How do you cover a helical surface where leucines and aromatic rings lie right beside charged and polar groups? A binder has to bury the greasy parts without stranding the polar ones. That is the problem at this site on FliS, a flagellar secretion chaperone from Atribacterota, and the candidate is a 79-residue helical minibinder. Nothing here has been tested at the bench: the structures and all effects on binding are model predictions.

Target sequence: MNAYMNVVRSYKQNDIDTSSPLRLVVLLYDGAIRFFQLSEKAYSEGDTGKARMYILRAEKIILELLSSLNFEEGGEIAENLANLYRFIIGHCAEINETKYREIIGANCKILTGLREAWSQLEREPNPE

Starting binder: MSERELEILARIFAAQIGISLETALEMLREIRERRRENPEGFTEEDRERILRKYRRKMRAARRAFRRRYREFMRELGEE

Here is the predicted structure of the unmutated complex.
């Protein structure tokens, strides 16, 4: 663990102690994206065991978000989010040597879009 | 923000955060009103201050997401 990661980890821990659930959701999307990126890196380096480990860690984050959905209050939007999370999870189960980069890219693209939407909600759009 | 956009956001909040739609609407309308009252001076900290009023209603989600994020950070440090 390098000094940069220690500083980042310390700041993030303090931030989450006071963070709203909205900010925490953005951080969880970032976490899942990071694990998918680390998986792709490990795969490109020939460490398939570590690559699989990172897929499973990313999957845990998505499963938490899926399991927390409230369909009674969220209605159709909750169904749509559930479908996106299940799609990501299904891609994790189908990942293989011939489609590894493609599947990671697709999952990260979905998560990035969700993250950006939630980040705009957290920050609020420009006043116009 | 338009009332339609606010309703969509409230349903997203209700879906993912697990608060009632009524609570989500109340929260977002307060944020919109306070921003309208002071558009040049409304900050992210002001928004967070409003959100803290509703923290008890969001306690379960906050606890679960914070726990998951702490686990992520721990796992990231392992490589």
């Amino acid at each position: 663990m390098n000094a940069y990661m220690n500083v980042v980890r310390s700041y993030k821990q303090n931030d989450i102690d006071t963070s709203s659930p909205l900010r925490l959701v953005v951080l969880l999307y970032d976490g899942a994206i990071r694990f998918f990126q680390l998986s792709e890196k490990a795969y490109s380096e020939g460490d398939t065991g570590k690559a699989r480990m990172y897929i499973l860690r990313a999957e845990k984050i998505i499963l938490e978000l899926l399991s927390s959905l409230n369909f009674e209050e969220g209605g159709e939007i909750a169904e749509n989010l559930a479908n996106l999370y299940r799609f990501i999870i299904g891609h994790c189960a189908e990942i293989n040597e011939t489609k590894y980069r493609e599947i990671i890219g697709a999952n990260c693209k979905i998560l990035t879009g969700l993250r950006e939407a939630w980040s705009q909600l957290e920050r609020e759009p420009n006043p116009e | 923000m338009s009332e339609r956009e606010l309703e969509i956001l409230a349903r997203i909040f209700a879906a993912q955060i697990g608060i009632s739609l009524e609570t989500a609407l109340e929260m977002l309308r307060e944020i919109r009103e306070r921003r309208r009252e002071n558009p040049e001076g409304f900050t992210e900290e002001d928004r967070e201050r409003i959100l803290r009023k509703y923290r008890r209603k969001m306690r379960a989600a906050r606890r679960a997401f914070r726990r998951r994020y702490r686990e992520f950070m721990r796992e990231l440090g392992e490589e």

Each step makes one or two replacements in the parent, meaning the best design so far. Replaced residues always belong to the binder.

Step 1 combines A15->M and R35->A. A15, in helix 1, touches target A78 and shares a backbone hydrogen bond with target N70; R35, in helix 2, forms a salt bridge with target E124. The pair is predicted to destabilize the complex severely, and no reliable pose emerges. Crowding by methionine, loss of the salt bridge, or both could be responsible.

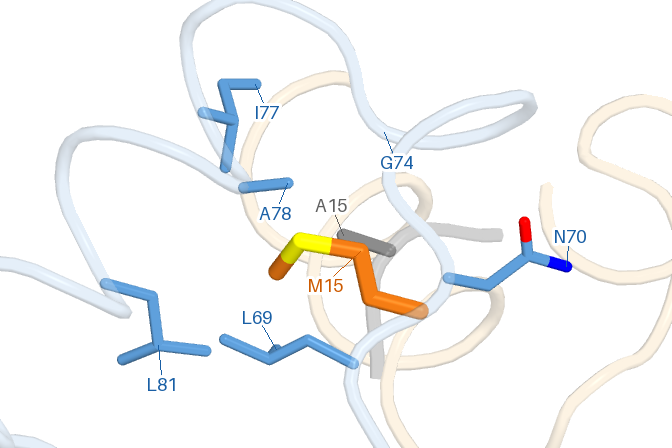
A15->M near target N70 and A78, with the old side chain gray, the new one orange and target residues blue. Throughout, dashed lines are the polar contacts of just the one model drawn; the text counts only contacts that most of the models share.

Step 2 is S20->A, at a loop serine that only grazes target E73. This is a far poorer predicted binder, with no dependable placement. So faint a contact does not explain that; perhaps the hydroxyl helps organize the binder's own loop.

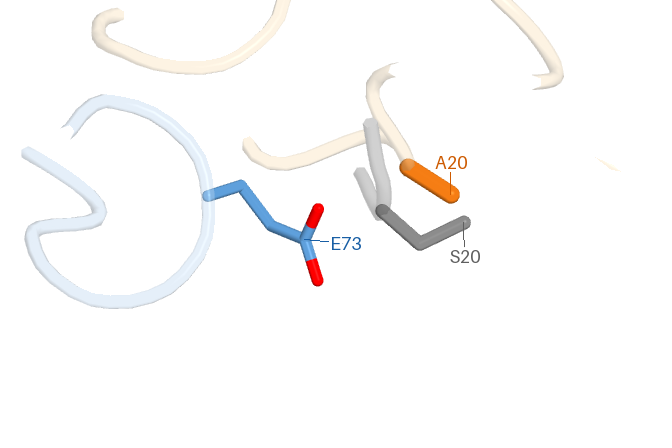
S20->A beside target E73.

Step 3 tries R68->M in helix 3, where the arginine lies against target L28, I61 and E64. Predicted binding is essentially unchanged, and the parent stays. Methionine keeps L28 and E64, while binder E71 gains a salt bridge to target K60. Arginine's hydrocarbon stem may matter more here than its charge.

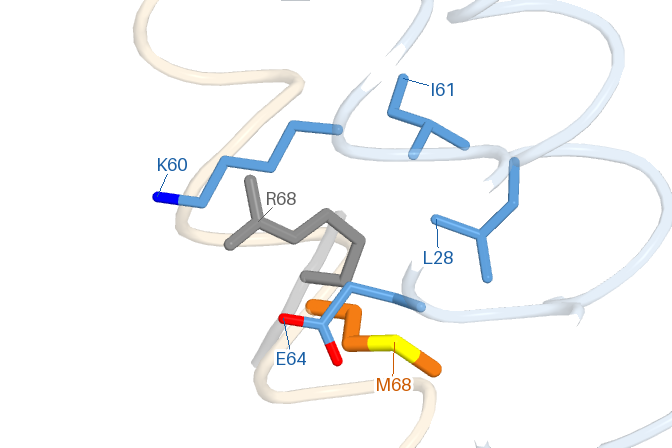
R68->M among target L28, K60, I61 and E64.

Step 4 makes R47->N. This helix 3 arginine rests on target E122 and hydrogen-bonds to its backbone. The variant is expected to be a much weaker binder and cannot be placed with confidence. Asparagine is probably too short to reach, and it brings no positive charge to this acidic stretch.

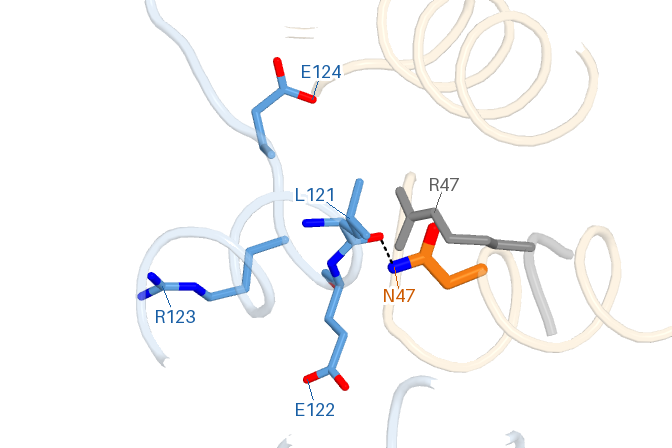
R47->N near target L121, E122 and E124.

Step 5 pairs Q16->E with S20->L. Q16, in helix 1, contacts target Y85 and W118 and hydrogen-bonds to S68, Y85 and the L65 backbone; S20 skims target E73. Together they are predicted to destabilize the complex greatly, leaving its geometry uncertain. Glutamate lacks glutamine's hydrogen-bond donor, but losing S20 is already costly alone, so the blame cannot be assigned.

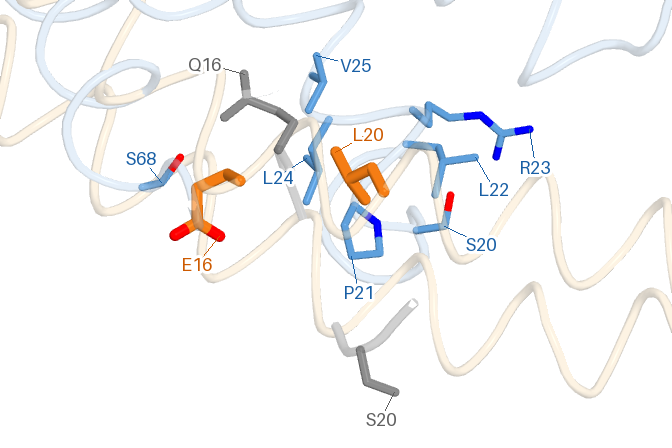
Q16->E and S20->L overlaid on the parent's pose, near target P21, V25 and S68.

Step 6 puts A15->D at the alanine next to target N70 and A78. The result is a much poorer predicted binder without a trustworthy pose. A carboxylate would plausibly be both cramped and cut off from water here.

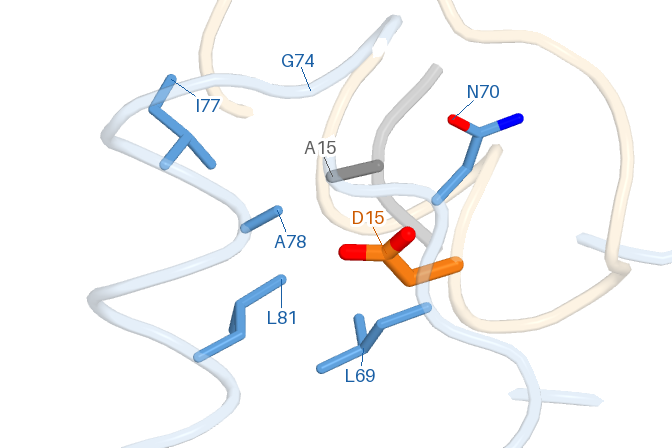
A15->D overlaid on the parent's pose, near target N70, A78 and L81.

Step 7 tests A15->H at the same contact with target N70 and A78. Again a far weaker binder is expected, and no convincing arrangement is found. Methionine, aspartate and histidine differ chemically but are all larger than alanine, which suggests a lack of room where the backbones meet.

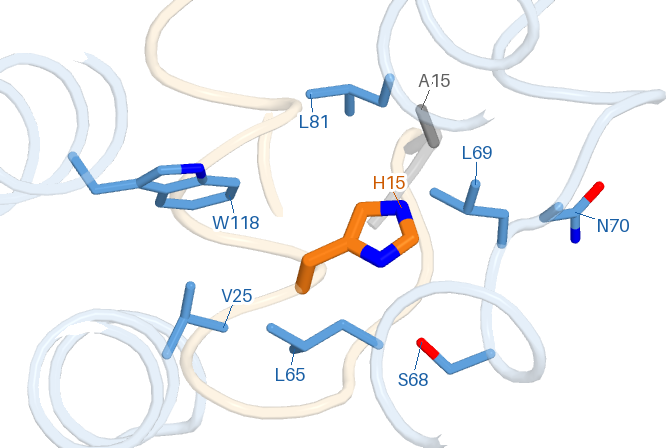
A15->H overlaid on the parent's pose, near target L69, N70 and L81.

Step 8, I17->D, changes a helix 1 residue lying against target P21 and W118. It is predicted to destabilize the complex badly, with no clear docking position. The likely cost is trading hydrophobic contact for a charge facing nonpolar rings.

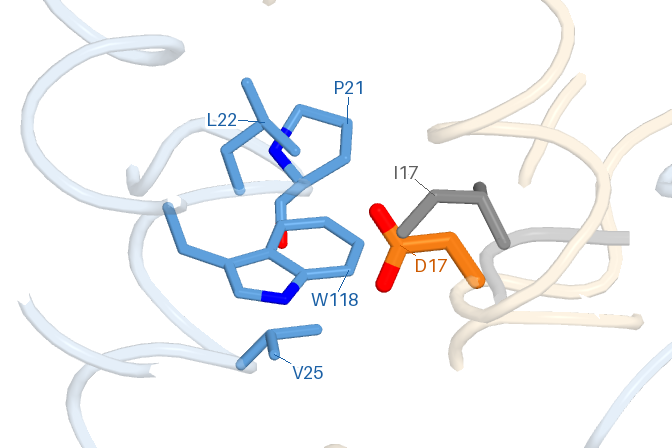
I17->D near target P21, L22, V25 and W118.

In step 9, A14->G removes a helix 1 methyl group that touches target E73. This is a poorer predicted binder. Glycine only brushes target N70, E73 and G74, and although binder I17 gains target L22, the lost packing and a more flexible helix probably count for more.

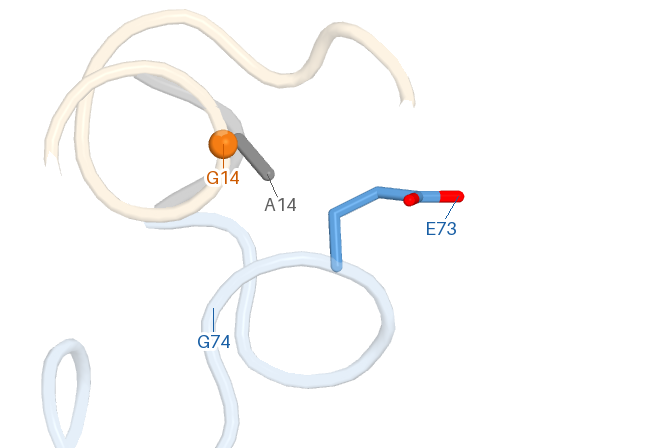
A14->G beside target E73 and G74.

Step 10 combines R62->H and F72->L in helix 3. R62 touches target P21 and hydrogen-bonds to the D17 backbone, while F72 covers target G31, R34, F35 and I61. The variant is expected to be a weaker binder. H62 bonds to the target's S19 backbone instead, L72 shifts to target K60, I61 and E64, and binder F65 loses target L65 and S68. The helix seems less well seated, though neither replacement is tested alone.

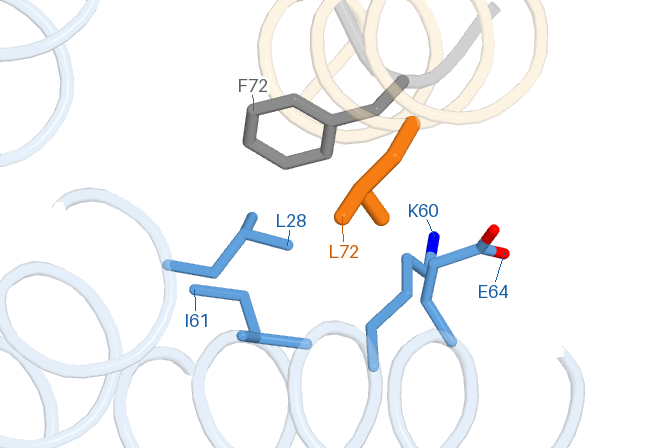
F72->L near target K60, I61 and E64, with the parent overlaid on the new pose.

Step 11 is R68->E, back at the arginine against target L28, I61 and E64. The replacement is predicted to destabilize the complex strongly. Glutamate loses L28 and I61 and sits close to E64, and binder E78 loses its salt bridge to target R57. Since neutral methionine is tolerated, repulsion between like charges is a reasonable explanation.

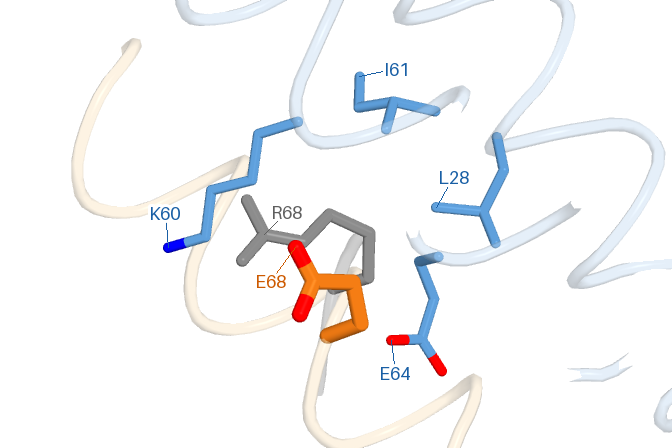
R68->E among target L28, K60, I61 and E64.

Step 12 makes M58->Y, where the helix 3 methionine touches target P21. This is a better predicted binder and becomes the parent. Tyrosine contacts target S20 as well as P21, so its flat ring probably covers this corner more fully than a flexible chain does.

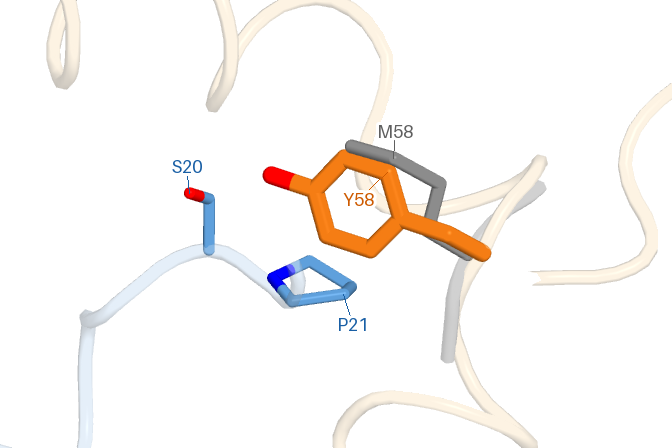
M58->Y beside target S20 and P21.

Step 13 joins L28->F with Y69->W. Binder L28, in helix 2, meets target L121, and Y69, in helix 3, meets target I16 and L27. A much weaker binder is expected, and its position is unresolved. Both side chains grow, so either may overfill its space.

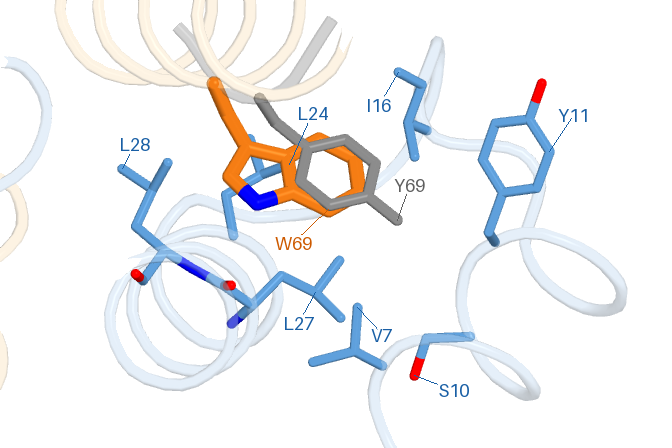
Y69->W overlaid on the parent's pose, near target Y11, I16 and L27.

Step 14 tries F13->I in helix 1, where the ring lies against target L22, W118 and L121. It is predicted to destabilize the complex. Isoleucine keeps those partners and binder I17 gains target L22, but binder Y58 loses target S20 and binder E44 loses its salt bridge to target R23. The cost may lie in these shifts elsewhere.

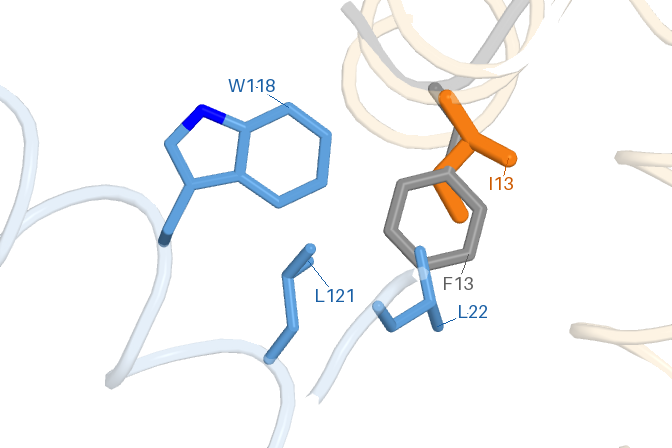
F13->I against target L22, W118 and L121.

Step 15, E44->A, removes a helix 3 glutamate that pairs with target R23 but also sits near target E122. Predicted binding stays about level, so the parent is retained. Alanine makes only marginal contact with E122; the lost attraction and the relieved repulsion may cancel.

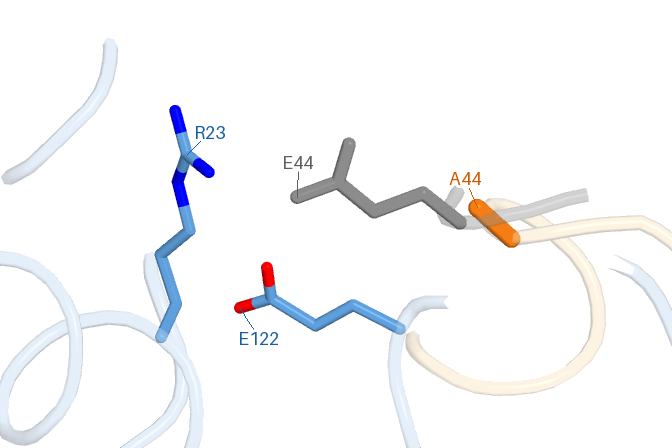
E44->A near target R23 and E122.

Step 16 brings I12->M and I19->V. I12, in helix 1, contacts target I77 and W118, while I19, in the loop, grazes target E73. The pair is predicted to stabilize the complex, and both replacements are carried forward. Methionine adds target A117, and valine remains peripheral. Longer reach into the hydrophobic patch is a plausible reason, but the two effects are not separated.

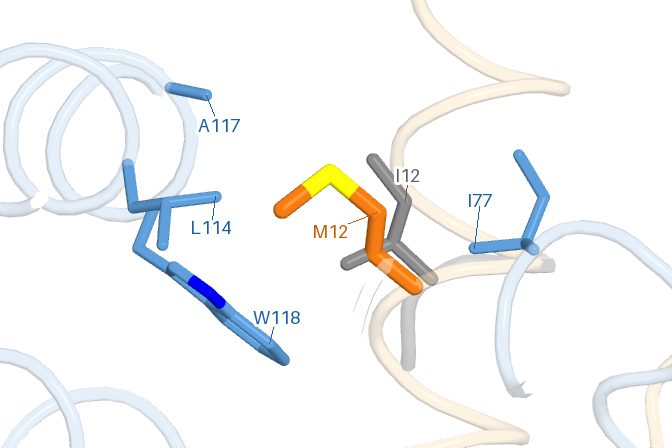
I12->M among target I77, L114, A117 and W118.

Step 17 is G77->L, at a helix 3 position with no persistent target contact. The variant is a poorer predicted binder. Leucine reaches target V8, but binder Q16 stops packing against target Y85, F65 loses target L28, and R62 loses its bond to the target's D17 backbone. Despite some gains elsewhere, the new contact seems to unsettle established ones.

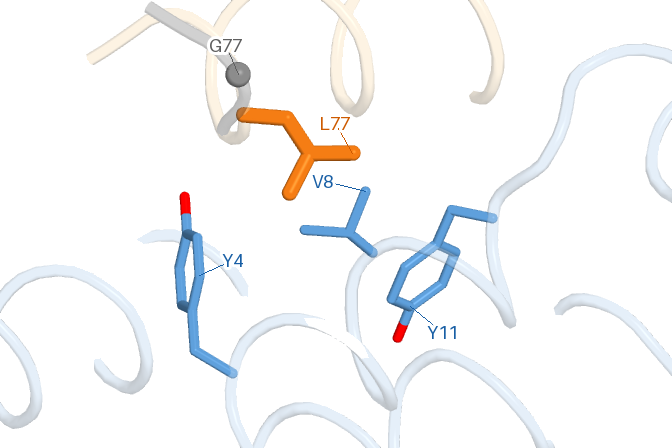
G77->L near target Y4, V8 and Y11, with the parent overlaid on the new pose.

Step 18 combines R11->Q and Q16->E in helix 1. R11 leans on target I77, and Q16 sits among target L65, S68, Y85 and W118. This is expected to be a far weaker binder. Q11 keeps I77, and E16 still hydrogen-bonds to S68 and Y85, but the bond to the L65 backbone disappears. A carboxylate cannot donate to a backbone carbonyl and is costly to bury, so I suspect Q16->E, although it is never tested alone.

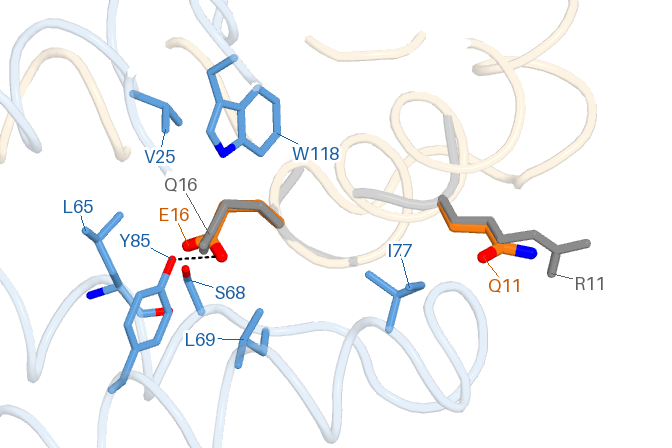
R11->Q and Q16->E near target L65, S68, I77, Y85 and W118.

Step 19 repeats F13->I in the parent that now carries M12 and V19, where the ring touches target L22 and W118. This time a stronger binder is expected, and the replacement is kept. Isoleucine holds both contacts, while binder I17 gains target L22, E44 packs against target R23, and R47 reaches target L121. Perhaps the smaller side chain fits better beside M12, though the contacts do not fully explain the reversal.

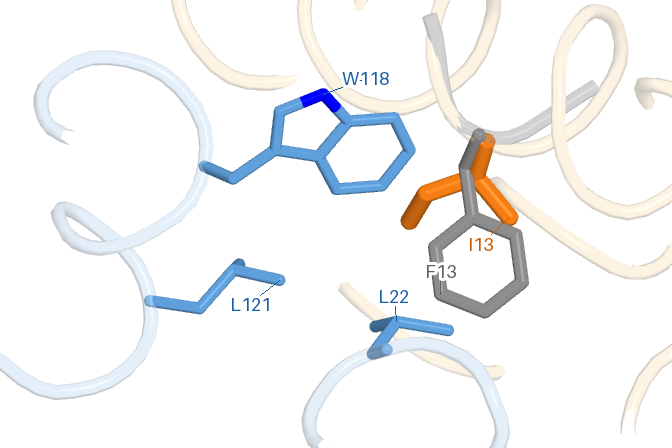
F13->I near target L22, W118 and L121.

The best design overall carries I12->M, F13->I, I19->V and M58->Y. It is a far better predicted binder than the starting design, with a confidently modelled interface.

Final binder: MSERELEILARMIAAQIGVSLETALEMLREIRERRRENPEGFTEEDRERILRKYRRKYRAARRAFRRRYREFMRELGEE

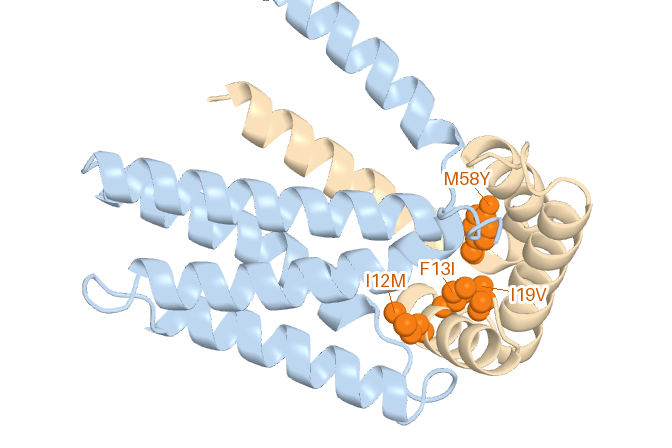
The final complex, with the target pale blue, the binder pale orange and the changed side chains as orange spheres.

So what does this target want? In helix 1, the predictions favor hydrophobic side chains at binder positions 12, 13 and 17 around target L22 and W118, with isoleucine preferred at 13 only once M12 and V19 are present. They favor alanine at 14 and 15, a neutral glutamine at 16 that can donate to the target backbone, and serine at 20.

In helix 3, they favor a long, basic R47 beside target E122, tyrosine at 58 over target P21, and arginine or methionine at 68. Binder F65, Y69 and F72 form an aromatic face along the target's helices and look worth keeping, although the steps do not isolate them. The salt bridge from binder E44 appears dispensable.

The models argue against larger side chains at binder position 15, acids at 17, 68 and probably 16, glycine at 14, and leucine at 77. They also suggest judging a replacement by what happens to its neighbors, since a new contact can arrive at the expense of old ones.